# Mutating a nanobody against an Amycolatopsis three-helix bundle protein

The target was a three-helix bundle dimerization domain-containing protein from Amycolatopsis, or possibly one domain of it.

Target sequence: MTDAHTIGDISSGQLEGRLAALTDRLARSYPAVPPDTVIRLVLNESGRFTYARVRSFVHILVERAARKQLDQRLTRS

Starting nanobody (VHH): EVQLVESGGGVVQPGGSLRLSCVASRITLRNRIMAWYRQTPGNQRDWLATIASRKMTLYADSVKGRFTVSRDNAKNTVYLQMNSLRPEDTALYYCRDIDEGYWGQGTLVTVSS

Backbone model:
């Protein structure tokens, strides 16, 4: 008997936890951006990766996309 | 006009639990991004927890594992279950509609021995 390859992947609850940690970290890294904006950005970007082959990497992809947009937001002022 | 009304605050000893409620009028909370914040005097409002569409939940590290946000669409209500309360959790607690930016008036939580 073999365990499924998904044993190494994370549950949706674990993904939520990683995205929560990311949101907290980004809010602290970009204190000039309202927390509401960071929250909305992380959630919107996470929706773009609904098709992600391995859920455990979604937060890495979301972080890269979110930082790009946050950096652009600061340079537009 | 839209109103968010928080309730359930009170005085509790360290280690205790409280459940806060946020009832909305004039808007339907289904599928809205709703959040809880808290504030101590002289400080900014700190984000605590968010519940988004599809019931995704996000938590600040300071409350992760102790606080749980949930939603009851039939009652048009968002909850914050607060367990293992500490003196530093003493604050005025607000719910917020992140999509539209509305705030409630707040409910006071005091954790003291």
């Amino acid at each position: 008997m073999t365990d499924a390859h998904t044993i190494g992947d994370i549950s949706s609850g674990q993904l939520e936890g990683r995205l929560a940690a990311l949101t907290d970290r980004l809010a602290r890294s970009y204190p000039a951006v309202p927390p509401d904006t960071v929250i909305r950005l992380v959630l919107n970007e996470s929706g773009r990766f609904t098709y992600a082959r391995v859920r455990s990497f979604v937060h890495i992809l979301v972080e890269r996309a979110a930082r790009k947009q946050l950096d652009q937001r600061l340079t537009r002022s | 006009e839209v109103q968010l009304v928080e309730s359930g605050g009170g005085v509790v000893q360290p280690g205790g639990s409280l459940r806060l409620s946020c009832v909305a009028s004039r808007i339907t909370l289904r599928n809205r991004i709703m959040a809880w914040y808290r504030q101590t005097p002289g400080n900014q409002r700190d984000w605590l927890a968010t519940i988004a569409s599809r019931k995704m939940t996000l938590y600040a590290d300071s409350v992760k594992g102790r606080f749980t946000v949930s939603r009851d669409n039939a009652k048009n209500t968002v909850y914050l279950q607060m367990n293992s309360l500490r003196p530093e959790d003493t604050a005025l607690y607000y719910c917020r509609d992140i999509d539209e930016g509305y705030w409630g008036q707040g409910t006071l939580v005091t954790v003291s021995s």

The site lay mainly on two helical stretches of the target. Leu15, Leu19, Ala20, Ile39 and Leu43 offered nonpolar surface, while Glu16, Asp36, Arg40 and Asn44 supplied charged and polar groups.

Every structure and binding effect here was computed, not measured. Numbering is sequential along each chain rather than by an antibody scheme, and all mutations were in the binder.

## Round 1: T50S, R54Q and I98M

T50S and R54Q in CDR2, together with I98M in CDR3, were predicted to strengthen binding greatly. The starting nanobody had no reliable placement on the target, whereas this variant docked with its Met98 against target Asp36 and Ile39. Binder Ser50 only grazed target Ile39 and Leu43, and binder Gln54 made no consistent contact. Flexible methionine may have fitted better than branched isoleucine, but the mutations arrived together, so none can take the credit alone. This became the working design.

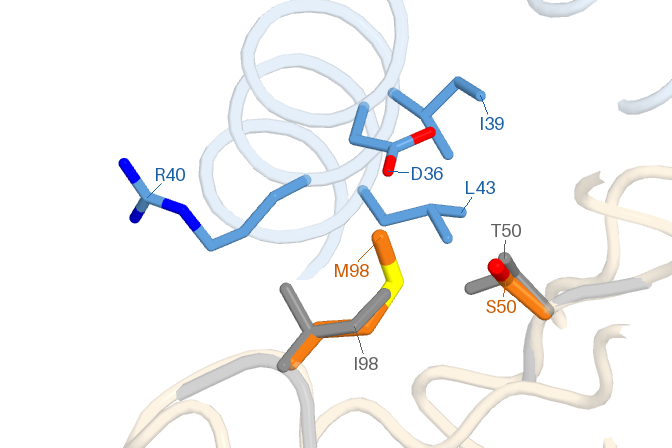
I98M and T50S near target Asp36, Ile39, Arg40 and Leu43, with the old binder laid onto the new pose, old side chains gray, new ones orange and target residues blue. In every panel, a dashed line is a polar contact in that particular model; the description keeps to bonds found in a majority of the models.

## Round 2: A52S

With A52S in CDR2, predicted affinity increased. Both alanine and serine rested against target Leu43, so the contacts did not explain the gain from adding a hydroxyl. Ser52 was carried forward.

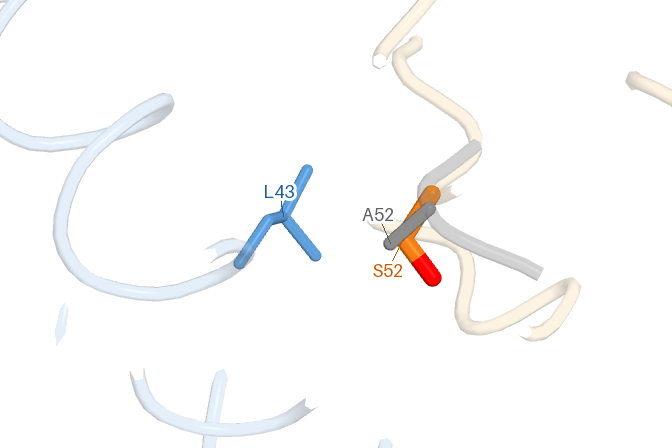
A52S beside target Leu43.

## Round 3: K55G

K55G in CDR2 was predicted to be neutral. Lysine had only brushed target Glu16, and glycine did the same, suggesting that this positive charge contributed little despite the nearby acid. The working design kept Lys55.

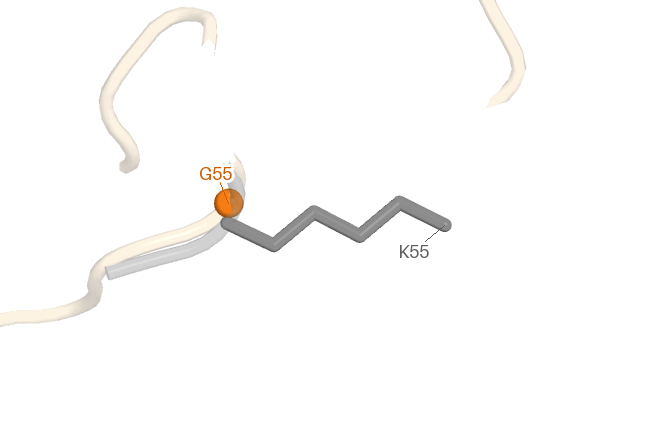
K55G, with no target residue close enough to be drawn.

## Round 4: L58W

L58W in CDR2 was predicted to weaken binding severely. Leucine had nestled against target Leu19, Ala20 and Leu43, a hydrophobic patch spanning both helices. With tryptophan, the nanobody could no longer be placed with confidence, perhaps because the rigid indole was too large for that patch. Binder Leu58 stayed.

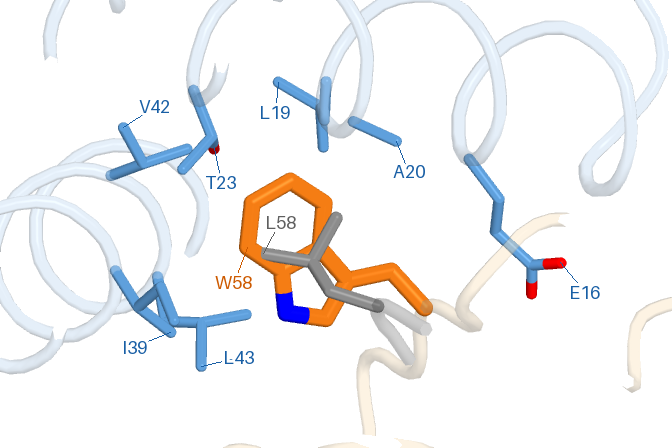
L58W among target residues including Leu19, Ala20, Val42 and Leu43.

## Round 5: S50N, S52R and L58F

The CDR2 combination of S50N, S52R and L58F was predicted to be strongly deleterious. The original residues had all touched target Leu43, although binder Ser50 did so only lightly, and the variant had no convincing binding mode. Enlarging them all plausibly crowded that area, but this round could not apportion the blame. None was kept.

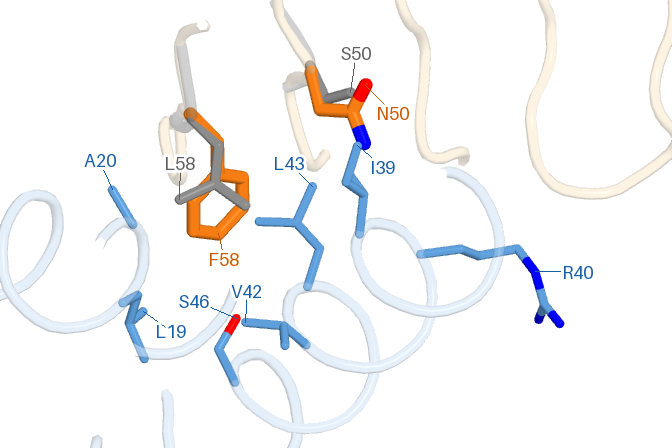
L58F and S50N near target Leu19, Ala20, Ile39 and Leu43, with the variant laid onto the earlier design's pose.

## Round 6: M56S

After M56S in CDR2, predicted affinity decreased. Methionine had stretched across target Leu15, Glu16, Leu19 and Leu43, whereas serine made only glancing contact with target Leu43 and Ser46. A short polar side chain probably could not cover this leucine-rich surface, and the working design retained Met56.

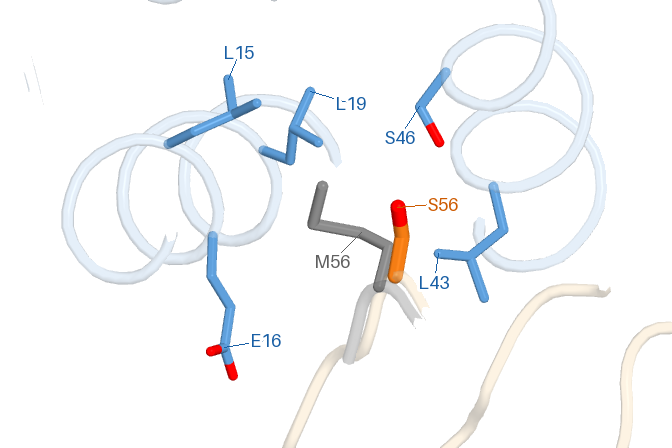
M56S with target Leu15, Glu16, Leu19, Leu43 and Ser46.

## Round 7: M98D

M98D in CDR3 brought a large decrease in predicted affinity. Methionine had lain against target Asp36 and Ile39, but with aspartate the docking became uncertain. A carboxylate here would likely be repelled by Asp36 and make a poor partner for nonpolar Ile39. The mutation was discarded.

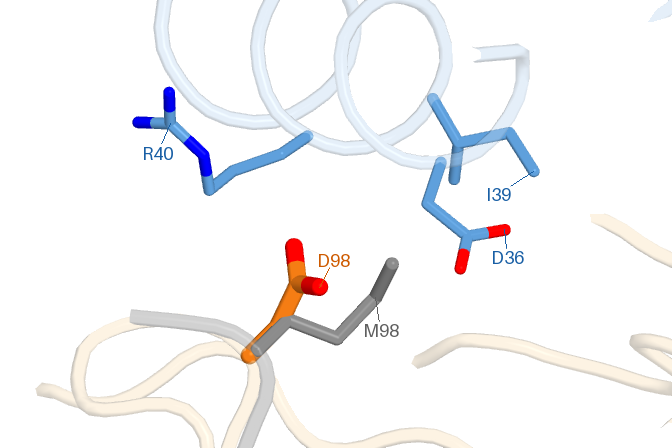
M98D near target Asp36, Ile39 and Arg40, with the variant laid onto the earlier design's pose.

## Round 8: T57S, M98Y and D99V

T57S in CDR2, combined with M98Y and D99V in CDR3, was predicted to weaken binding greatly. Beforehand, binder Thr57 had hydrogen-bonded to target Glu16, binder Met98 had met target Asp36 and Ile39, and binder Asp99 had skimmed target Arg40 and Asn44. Afterward, no dependable pose emerged. The bulk of tyrosine or the loss of an acid near target Arg40 could have mattered, but no mutation was tested alone. The working design was unchanged.

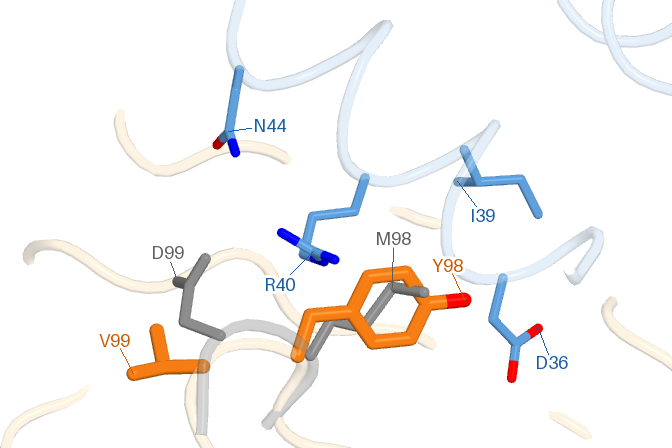
M98Y and D99V near target Asp36, Ile39, Arg40 and Asn44.

## Round 9: T57K

T57K in CDR2 was predicted to be beneficial. The backbone hydrogen bond to target Glu16 survived, while threonine's additional hydrogen bond gave way to a salt bridge and packing against the same glutamate. Lysine's long chain and positive tip probably suited that acidic residue better than a short hydroxyl did. Lys57 joined the working design.

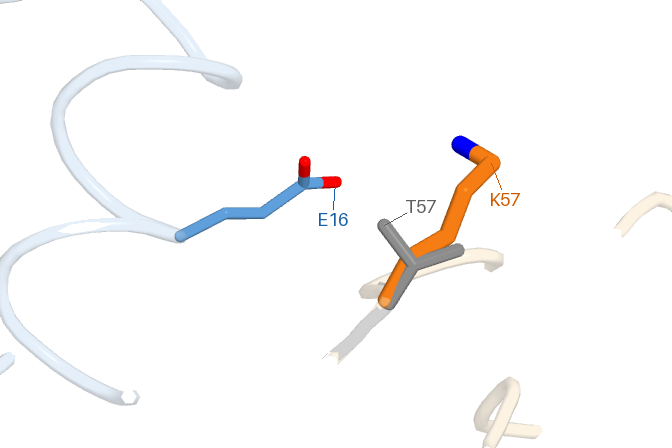
T57K beside target Glu16.

## Round 10: M98Q

M98Q in CDR3 lowered predicted affinity. Methionine's packing against target Asp36 and Ile39 faded to marginal contact with those residues and Arg40. Elsewhere, binder Lys57 stopped packing against target Glu16. Glutamine is about as long as methionine, so the result suggested that nonpolar character mattered as well as reach. Binder Met98 remained.

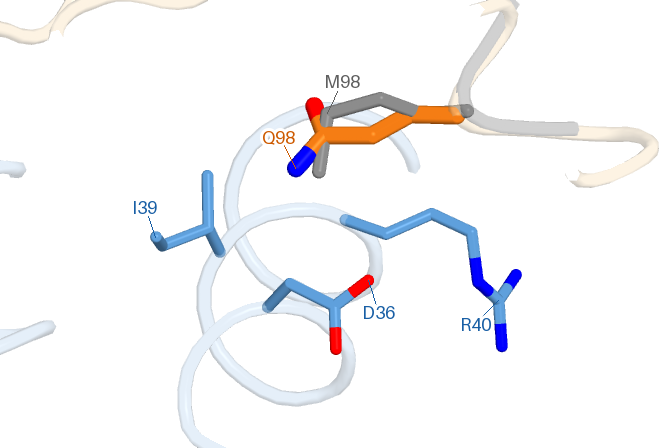
M98Q with target Asp36, Ile39 and Arg40.

## Round 11: S52R

On its own, S52R in CDR2 was predicted to be highly deleterious. Arginine kept serine's contact with target Leu43 and also reached Gly47. However, binder Met56 lost its packing against target Leu15, Glu16 and Leu19 and picked up Ser46 instead. Accommodating the larger residue apparently shifted the loop away from its hydrophobic footing. The mutation was dropped.

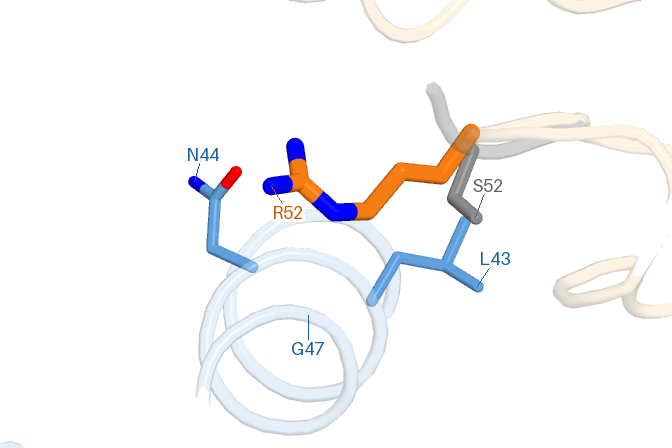
S52R near target Leu43, Asn44 and Gly47.

## Round 12: S52M

With S52M, predicted affinity again decreased sharply. The new methionine still touched target Leu43, but binder Met56 traded target Glu16, Leu19 and Leu43 for Ser46. Because an uncharged residue disturbed the same neighbor as arginine had, size seemed the likelier problem. The working design kept Ser52.

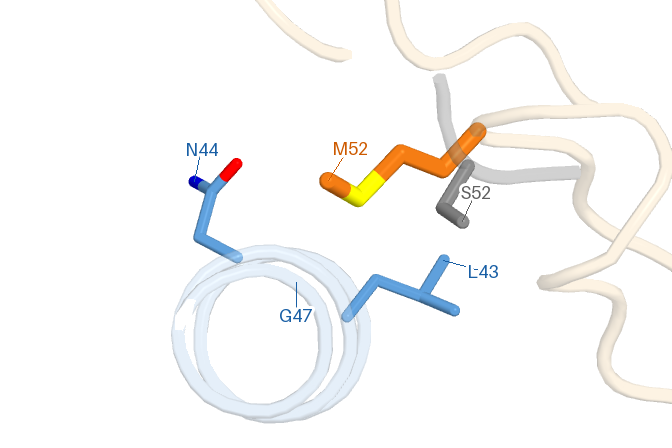
S52M near target Leu43, Asn44 and Gly47.

## Round 13: K57R

K57R in CDR2 left predicted affinity essentially unchanged. Arginine reproduced lysine's backbone hydrogen bond, packing and salt bridge with target Glu16, suggesting that either long cationic side chain could serve. Lys57 stayed in the working design.

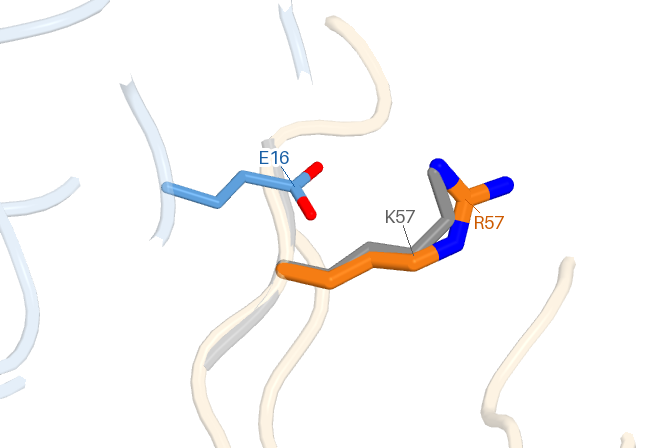
K57R beside target Glu16.

## Round 14: L58F

L58F alone, in CDR2, was predicted to weaken binding. Phenylalanine retained leucine's contacts with target Leu19, Ala20 and Leu43 and added Val42, but neighboring binder Lys57 lost its salt bridge and packing with target Glu16. The ring may have nudged the loop enough to cost more than the added contact was worth, consistent with the greater penalty for the larger tryptophan. Binder Leu58 was retained.

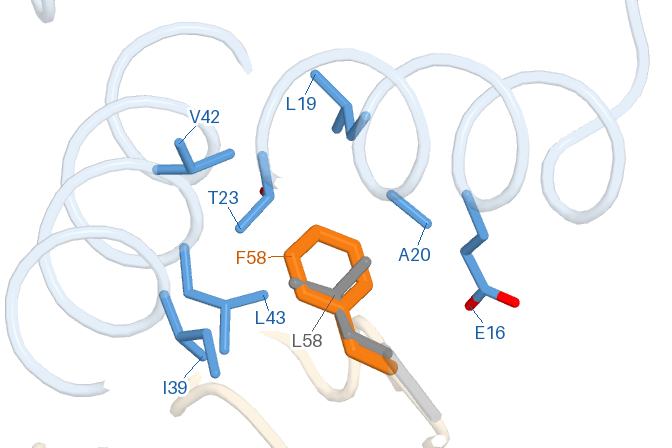
L58F among target residues including Glu16, Leu19, Ala20, Val42 and Leu43.

## Round 15: S50W

S50W in CDR2 caused a steep decrease in predicted affinity. Serine had made only slight contact with target Ile39 and Leu43, yet tryptophan, far from extending that contact, left the nanobody without a credible pose. There was probably little spare room around the serine, and the mutation was not kept.

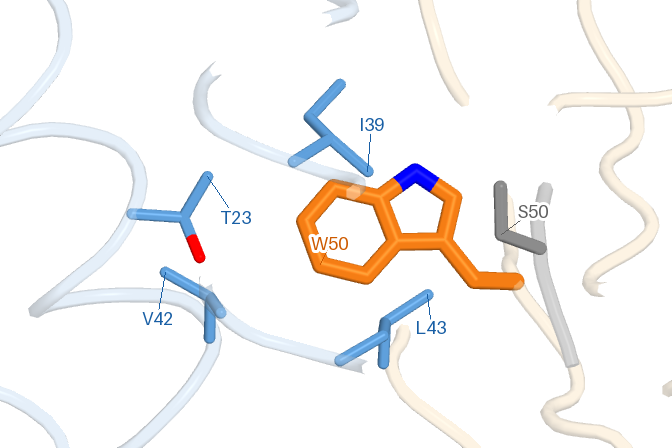
S50W with target Thr23, Ile39, Val42 and Leu43.

## Round 16: S50E

S50E was also predicted to be strongly deleterious, and the complex could not be modelled reliably. Glutamate would have brought both extra bulk and a charge beside nonpolar target Ile39 and Leu43, where serine had sat lightly. Either could account for the loss. Binder Ser50 stayed.

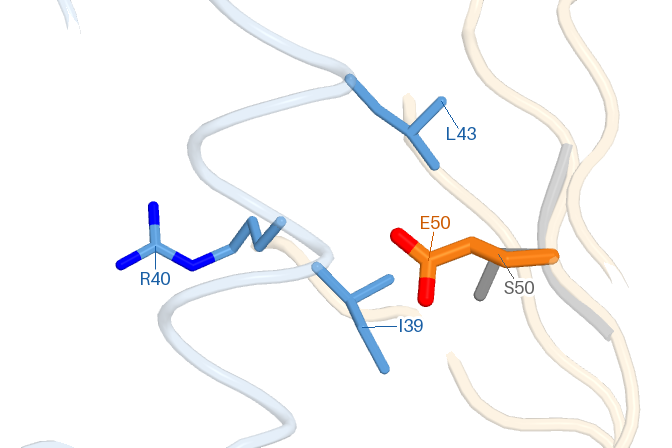
S50E near target Ile39, Arg40 and Leu43, with the variant laid onto the earlier design's pose.

## Round 17: S52T

Following S52T in CDR2, predicted affinity decreased. Threonine rested against target Leu43 as serine had, but packing was lost between binder Ile33 and target Arg40, binder Met56 and target Leu43, and binder Lys57 and target Glu16. Even an extra methyl group seemed to unsettle the interface, though at less cost than arginine or methionine. Binder Ser52 was kept.

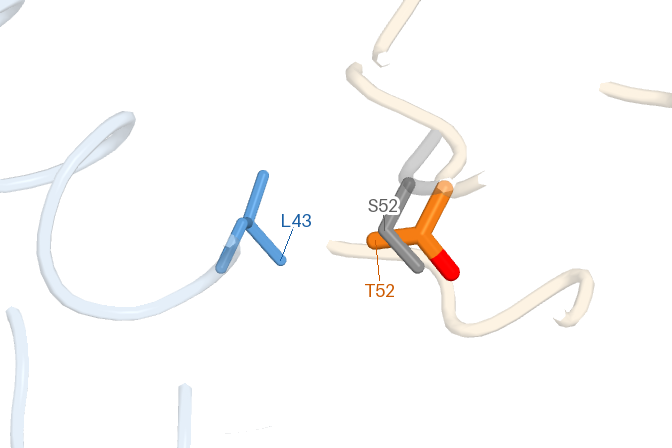
S52T beside target Leu43.

## The final design and what the target wants

The best design was the working design from round 9, carrying T50S, A52S, R54Q, T57K and I98M. Its interface was modelled with confidence, and its predicted affinity was far above that of the start.

Final sequence: EVQLVESGGGVVQPGGSLRLSCVASRITLRNRIMAWYRQTPGNQRDWLASISSQKMKLYADSVKGRFTVSRDNAKNTVYLQMNSLRPEDTALYYCRDMDEGYWGQGTLVTVSS

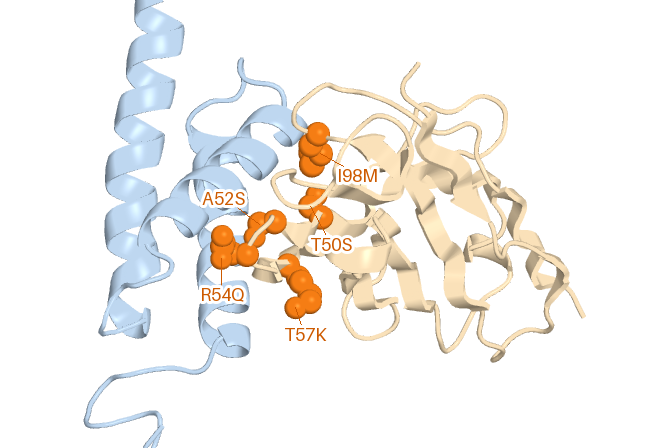
The whole final complex, with the target pale blue, the binder pale orange and side chains that differ from the start as orange spheres.

The predictions favored nonpolar, nonaromatic side chains over the target's hydrophobic surface around Leu19 and Leu43, supplied by binder Met56 and Leu58. Between them, lysine or arginine at binder position 57 paired with target Glu16. In CDR3, binder Met98 suited target Asp36 and Ile39 better than glutamine and far better than aspartate.

Other binder residues completed the interface but were never varied, so their preferences remained untested. Ile33 in CDR1 lay against target Arg40, Leu43 and Asn44, and framework Trp47 met target Ile39. Target Asp36 received a hydrogen bond from framework Tyr37 and a salt bridge from Arg96 in CDR3.

The predictions also favored small residues at binder positions 50 and 52, with serine the best of those tried, while the side chain of binder Lys55 appeared dispensable. They argued against bulk or negative charge at binder position 50, anything larger than serine at 52, a short polar residue at 56 and aromatic rings at 58. Above all, they favored preserving the fit of the whole CDR2 loop over gaining a contact at its neighbors' expense.